The target is a PAS domain-containing protein from Alphaproteobacteria, and the sequence shown may be just one domain of it. The binding site spans a helix and the exposed edge of a neighbouring β-strand. The binder is a nanobody of 120 residues. All structures and binding outcomes here come from computation, not from experiment.

Target sequence: MDLPLPLIPHLVVIDVVGSPMDFRCRFWGTWHVQFHGYDQTNKLVSELDPPPYSELLSQQYKHTIKMREPQLFVQRIPVKRDLWAITELSRFPLSNDGETVTNILSVELPFGDTSEVHEYFSGPD

Starting nanobody: EVQLVESGGGLVQPGGSLRLSCAASGFTISNYRMAWFRQAPGKEREFVAESINRDLDNYGASVVGRFTMSRDDSKNTVYLQMNSLRAEDTAVYYCAAIPSSSRSDDYDYWGQGTLVTVSS

Residues are numbered sequentially along each chain, not by an antibody scheme. In the starting model, CDR2 runs along the target's strand, with binder Asp55, Asp57 and Tyr59 making backbone hydrogen bonds to target Arg76, Val74 and Leu72, respectively. CDR3 reaches target Lys66 on the helix. Each step mutates the binder and is compared with the parent sequence, the best design up to that point.

Step 1. Does the L56S, D57T variant retain, exceed or fall short of the binding of the parent sequence?

Prediction: It falls far short, and the model cannot place it reliably. In CDR2 of the parent, Leu56 nestles among the target's Leu56, Gln60, Phe73 and Gln75, while Asp57 forms a salt bridge with target Arg76. Serine offers little nonpolar surface and threonine has no charge, so either mutation could be responsible.

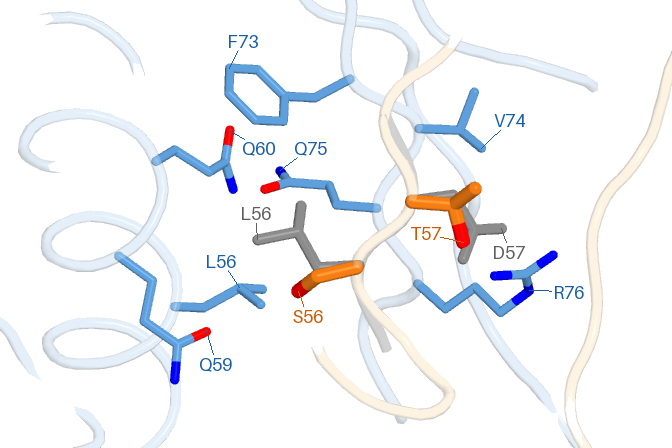
L56S and D57T laid onto the parent's pose near target Leu56, Phe73 and Arg76, with old side chains gray, new ones orange and target residues blue. The close-ups each come from a single predicted structure, whose polar contacts are dashed; the text counts only contacts that most of the models share.

Step 2. Were the binder to carry D57Y and N58Y, how would it fare against the target?

Prediction: Likely much worse than the parent, with no dependable binding mode. Binder Asn58 hydrogen bonds to target His63 and the Leu72 backbone, and lies against Phe73. Two bulky rings may crowd this closely paired stretch of CDR2, and tyrosine cannot replace the charge of Asp57.

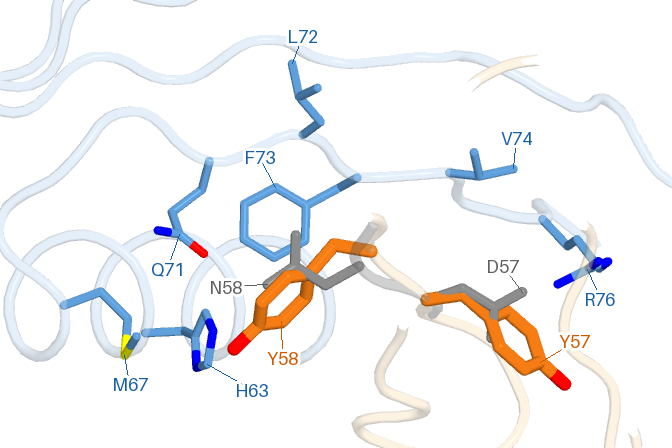
D57Y and N58Y laid onto the parent's pose near target His63, Phe73 and Arg76.

Step 3. What's the verdict on N58V with R103S?

Prediction: Favourable, as binding improves. Val58 gives up the asparagine's hydrogen bonds but stays against target Phe73. In CDR3, Ser103 keeps the backbone hydrogen bond that arginine made to target Lys66. Valine suits both a strand and an aromatic neighbour, and removing a positive charge near lysine may also help, so the credit cannot be divided. Both mutations are carried forward.

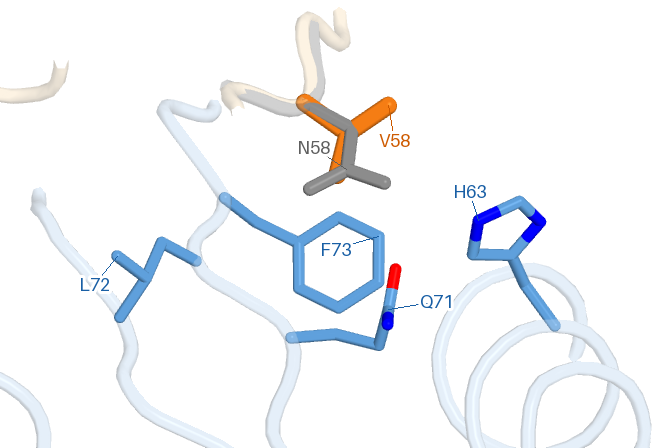
N58V with target His63, Gln71, Leu72 and Phe73.

Step 4. Is the L56M, Y59L variant worth synthesizing if the goal is tighter binding?

Prediction: No, it probably binds far worse, and no convincing complex emerges. Methionine replaces the branched leucine beside target Phe73 with a more flexible chain, while Y59L removes the ring resting on target Val74. Both new residues are hydrophobic, which suggests that shape matters at one or both of these CDR2 positions.

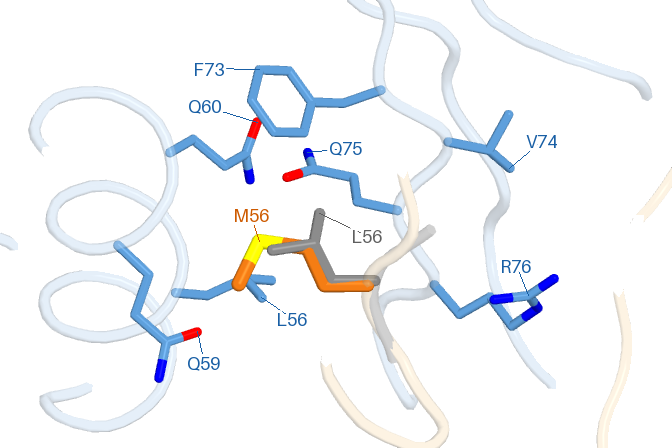
L56M laid onto the parent's pose near target Leu56, Gln60, Phe73 and Gln75.

Step 5. What happens to affinity when V58T and Y59F are introduced?

Prediction: Affinity falls. Thr58 keeps contact with target Phe73, reaches His63 and hydrogen bonds to Gln71 and the Leu72 backbone. Phe59 preserves the backbone pairing but leans on target Leu72 instead of Val74, and binder Ser103 loses its bond to target Lys66. The new hydrogen bonds may not repay the cost of burying a hydroxyl, though the change at 59 could equally be the cause.

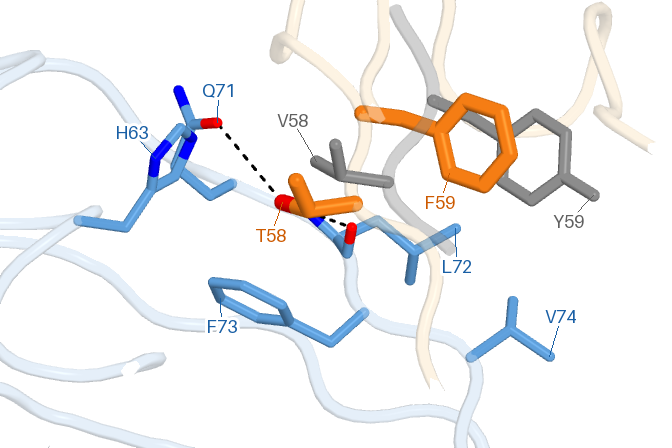
V58T and Y59F with target His63, Gln71, Leu72, Phe73 and Val74.

Step 6. Does the D57T, V58G variant match, beat or trail the parent sequence?

Prediction: It trails by a wide margin, and its position on the target is uncertain. The pair removes both the charge facing target Arg76 and the side chain against target Phe73. Glycine may also loosen the CDR2 backbone where it pairs with the target's strand.

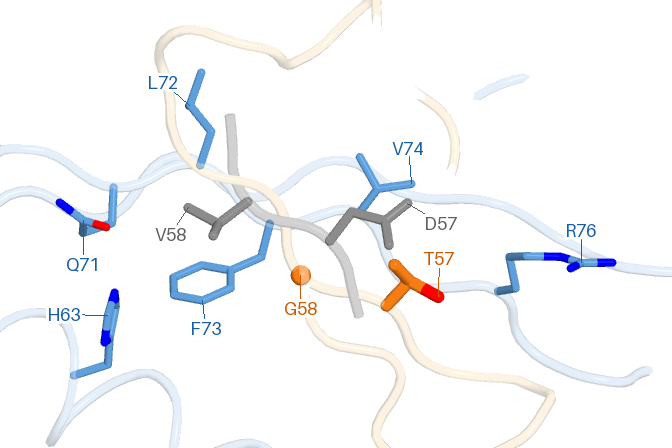
D57T and V58G with target Phe73, Val74 and Arg76.

Step 7. How would the binder fare with V58G alone?

Prediction: Likely worse than the parent. Gly58 only grazes target Leu72 and Phe73. Binder Phe47 and Ile52 pick up contacts with target His63 and Phe73, respectively, but Ser103 loses its bond to target Lys66. The valine appears to fill useful space. Since the loss is smaller than in step 6, D57T probably added harm there.

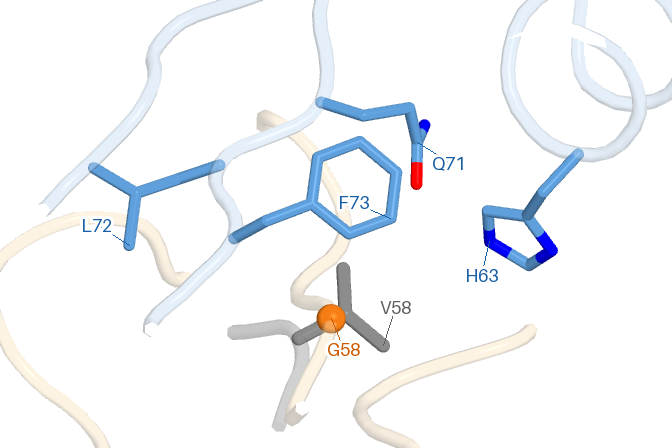
V58G with target His63, Gln71, Leu72 and Phe73.

Step 8. What's the verdict on D55Y?

Prediction: Favourable, with stronger binding. Binder Asp55 engaged the target through its backbone bond to Arg76. Tyr55 keeps that bond and lays its ring against target Pro78 and Trp84, nonpolar surfaces poorly suited to a carboxylate. This added contact probably explains the gain, and D55Y joins the parent sequence.

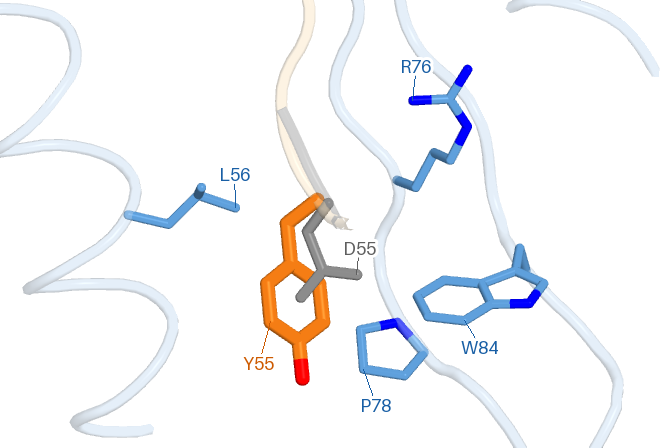
D55Y with target Arg76, Pro78 and Trp84.

Step 9. Is the I52D, Y59V variant worth making for tighter binding?

Prediction: No, binding is probably much weaker, and the model finds no trustworthy placement. In CDR2 of the parent, Ile52 just brushes target His63 and Phe73. Aspartate would bring a charge close to that aromatic surface, while valine at 59 has less reach toward target Val74 than tyrosine. Either could account for the loss.

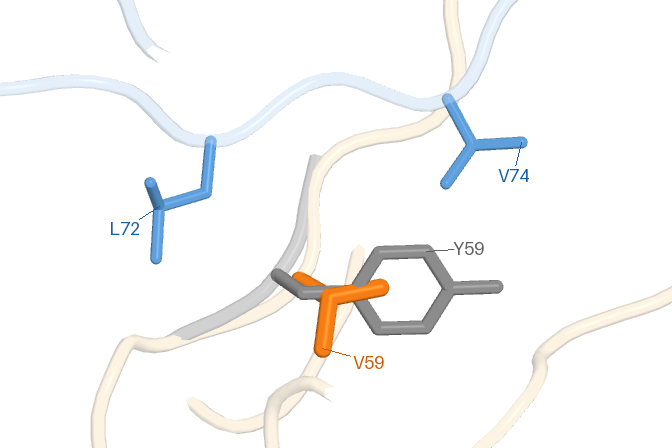
Y59V laid onto the parent's pose near target Leu72 and Val74.

Step 10. What happens to affinity when the binder gains I52F and D105Q?

Prediction: Affinity rises. Phe52 reaches much further than isoleucine, contacting target Leu56, Gln59, Gln60, His63 and Phe73. In CDR3, Gln105 trades the salt bridge with target Lys66 for a backbone hydrogen bond to it, and lies along Lys62 and Lys66. The binder shifts, bringing its framework Phe47 against target His63, Met67 and Gln71. Binder Arg33 is no longer close to the like charge of target Lys66, although binder Asn53 loses its bond to target Gln59.

Fuller coverage of the helix is a plausible reason for the gain, but neither mutation is tested alone. Both are kept.

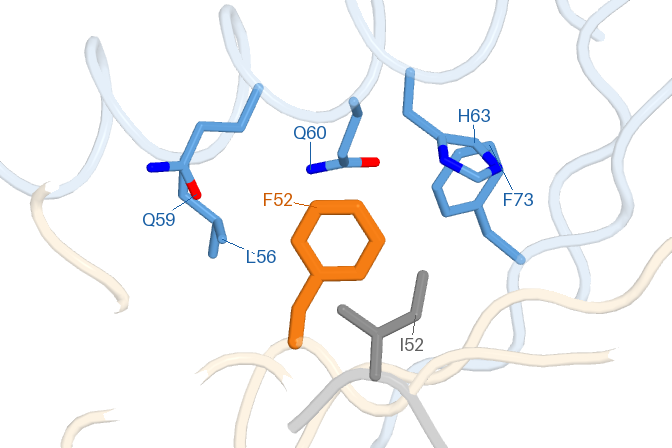
I52F with target Leu56, Gln59, Gln60, His63 and Phe73.

Step 11. Does the R33S, F52L variant retain, exceed or fall short of the parent's binding?

Prediction: It roughly retains it. Ser33 in CDR1 drops the arginine's contact with target Gln59, and Leu52 keeps only target His63. Binder Leu56, Ser100 and Gln105 also lose contacts. New interactions may compensate: binder Glu50 and Asn53 hydrogen bond to target His63 and Gln59, respectively, and Tyr55 reaches target Leu56. A ring at 52 thus seems dispensable in this combination. The parent sequence stays unchanged.

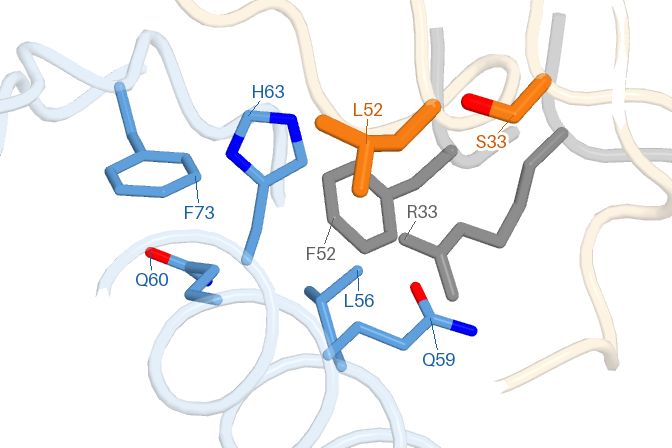
F52L and R33S with target Leu56, Gln59, His63 and Phe73.

Step 12. Were the binder to carry F52Y and D57T, how would it compare?

Prediction: Likely far worse, with no well-defined complex. Tyrosine adds a hydroxyl to a ring already surrounded by the target's helix and Phe73. However, D57T also appears in the large losses of steps 1 and 6, so tyrosine may not be at fault.

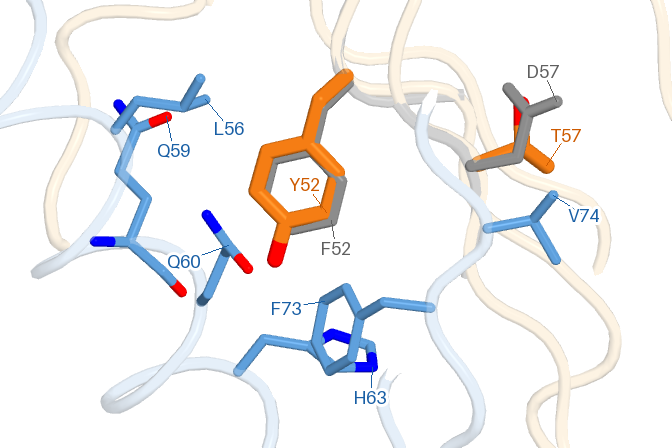
F52Y and D57T laid onto the parent's pose near target His63, Phe73 and Val74.

Step 13. What's the verdict on V58L?

Prediction: Unfavourable, with much weaker binding. Binder Val58 now fits against target His63, Gln71 and Phe73, whereas leucine keeps only Phe73. The binder moves, and its Phe47 loses target His63, Met67 and Gln71. Together with step 7, this suggests a space that glycine underfills and leucine overfills.

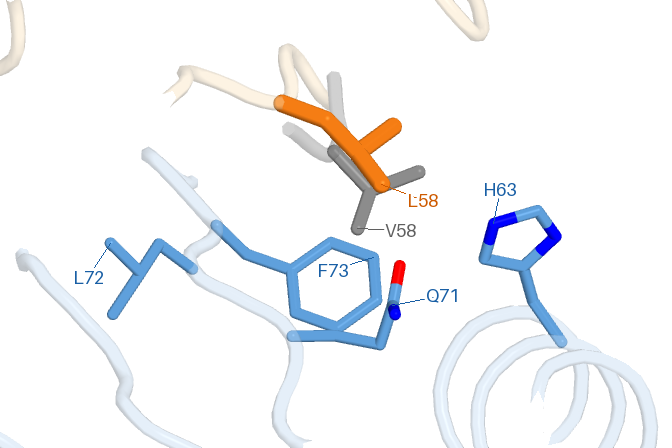
V58L with target His63, Gln71, Leu72 and Phe73.

Step 14. Is D57V with S102T worth synthesizing for tighter binding?

Prediction: No, it probably binds far worse and cannot be placed with confidence. In this parent, Asp57 bonds backbone to backbone with target Val74, and the backbone of Ser102 in CDR3 bonds to target Gln59. Valine and threonine could in principle keep both bonds, so the contacts do not explain the result.

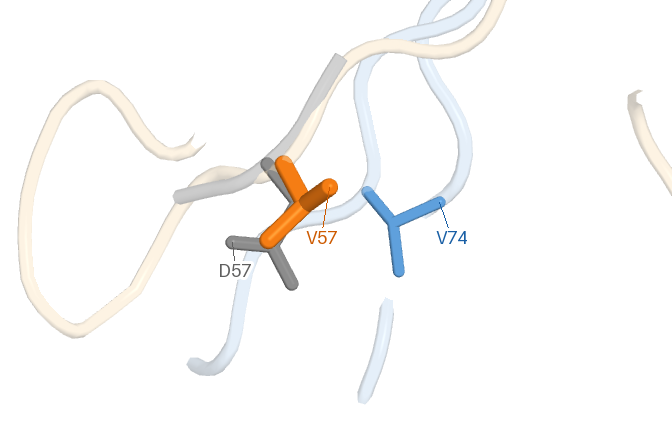
D57V laid onto the parent's pose near target Val74.

Step 15. What happens to affinity with Y55L?

Prediction: Affinity holds about steady. Like tyrosine in this parent, Leu55 keeps the backbone bond to target Arg76 and rests against Arg76 and Trp84. The position seems to reward nonpolar bulk, aromatic or not. Tyr55 remains in the parent sequence.

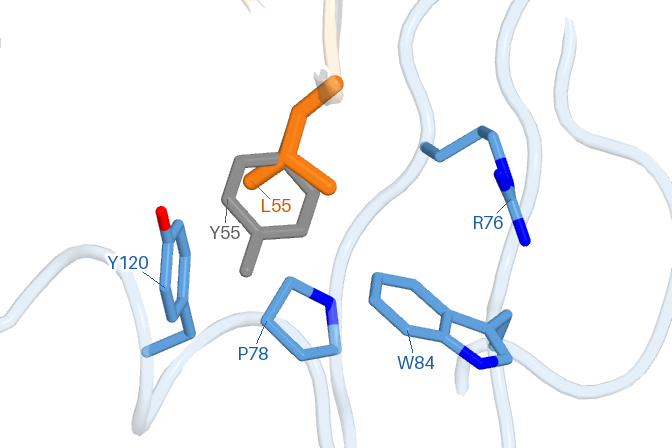
Y55L with target Arg76, Pro78 and Trp84.

Step 16. Does the L56H variant match, beat or trail the parent sequence?

Prediction: It trails badly. His56 leaves target Gln60, Phe73 and Gln75 for Pro52, Tyr53, Ile77 and Tyr120, staying near target Leu56 and hydrogen bonding to Tyr120 and the Arg76 backbone. The binder shifts toward target Pro52 and Glu55, and its Phe47 loses its contacts. The polar ring apparently fits the leucine's niche poorly, and the new interactions do not make up for it.

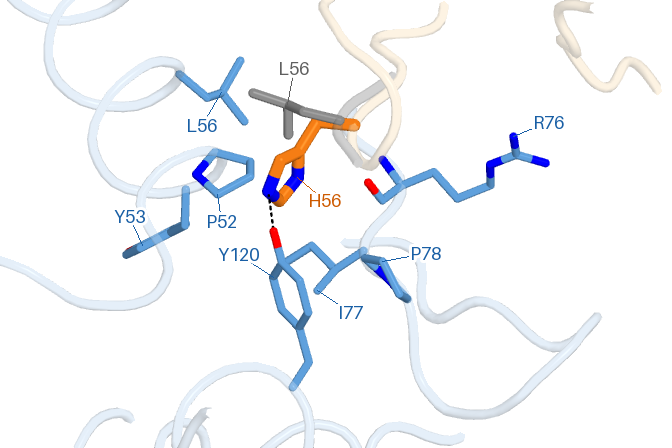
L56H, with the old binder laid onto the new pose, near target Pro52, Tyr53, Arg76 and Tyr120.

Step 17. How would the binder fare with Y59M and Q105D?

Prediction: Likely on par with the parent. Met59 preserves the backbone bond to target Leu72 and the contact with Val74, while Asp105 restores the salt bridge with target Lys66. As the binder shifts, its Leu56 gains target Gln59 and its Phe47 again loses its contacts, so these seem not to be essential. Neither mutation is carried forward.

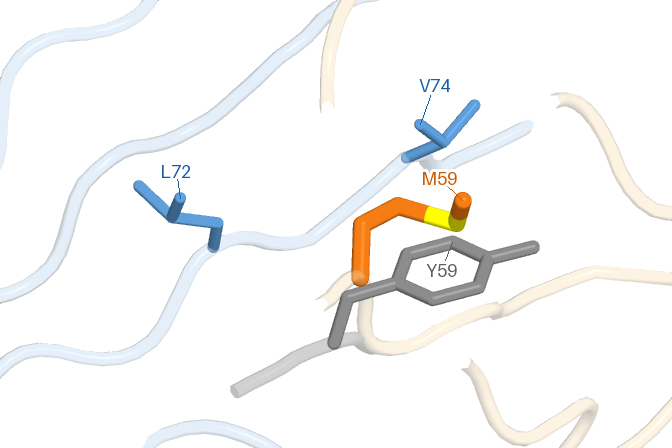
Y59M with target Leu72 and Val74.

The best design overall comes from step 10 and carries I52F, D55Y, N58V, R103S and D105Q. It is predicted to bind far better than the starting nanobody, with a confidently modelled interface.

Final nanobody: EVQLVESGGGLVQPGGSLRLSCAASGFTISNYRMAWFRQAPGKEREFVAESFNRYLDVYGASVVGRFTMSRDDSKNTVYLQMNSLRAEDTAVYYCAAIPSSSSSQDYDYWGQGTLVTVSS

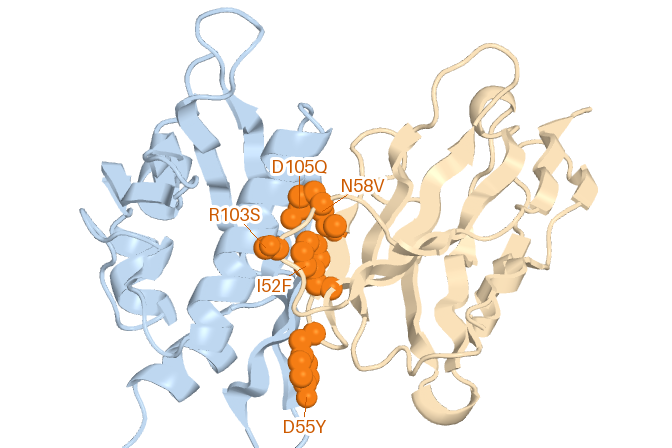
The whole final complex, with the target pale blue, the binder pale orange and the side chains that differ from the start as orange spheres.

Against this target, the predictions favour a CDR2 that pairs with the exposed strand through the backbones of binder positions 55, 57 and 59, and fills the space between strand and helix with well-fitted nonpolar side chains. Position 55 does well with tyrosine or leucine against target Trp84. Leucine at 56 and valine at 58, both against target Phe73, are the best of the residues tried there. Position 52 suits a sizeable hydrophobic residue, either phenylalanine or, alongside R33S, leucine. Position 59 favours a side chain that reaches target Val74, such as tyrosine or, alongside Q105D, methionine.

On the helix, the favoured design has CDR3 backbone bonds to target Gln59 and Lys66, plus a salt bridge from binder Asp106 to that lysine. Either glutamine or aspartate appears workable at 105.

The predictions argue against histidine at 56 and against glycine or leucine at 58. They also favour keeping Asp57, since every variant that replaces it fares far worse, although each carries a second mutation. New hydrogen bonds alone are a poor guide here, as steps 5 and 16 both add them and are predicted to bind more weakly.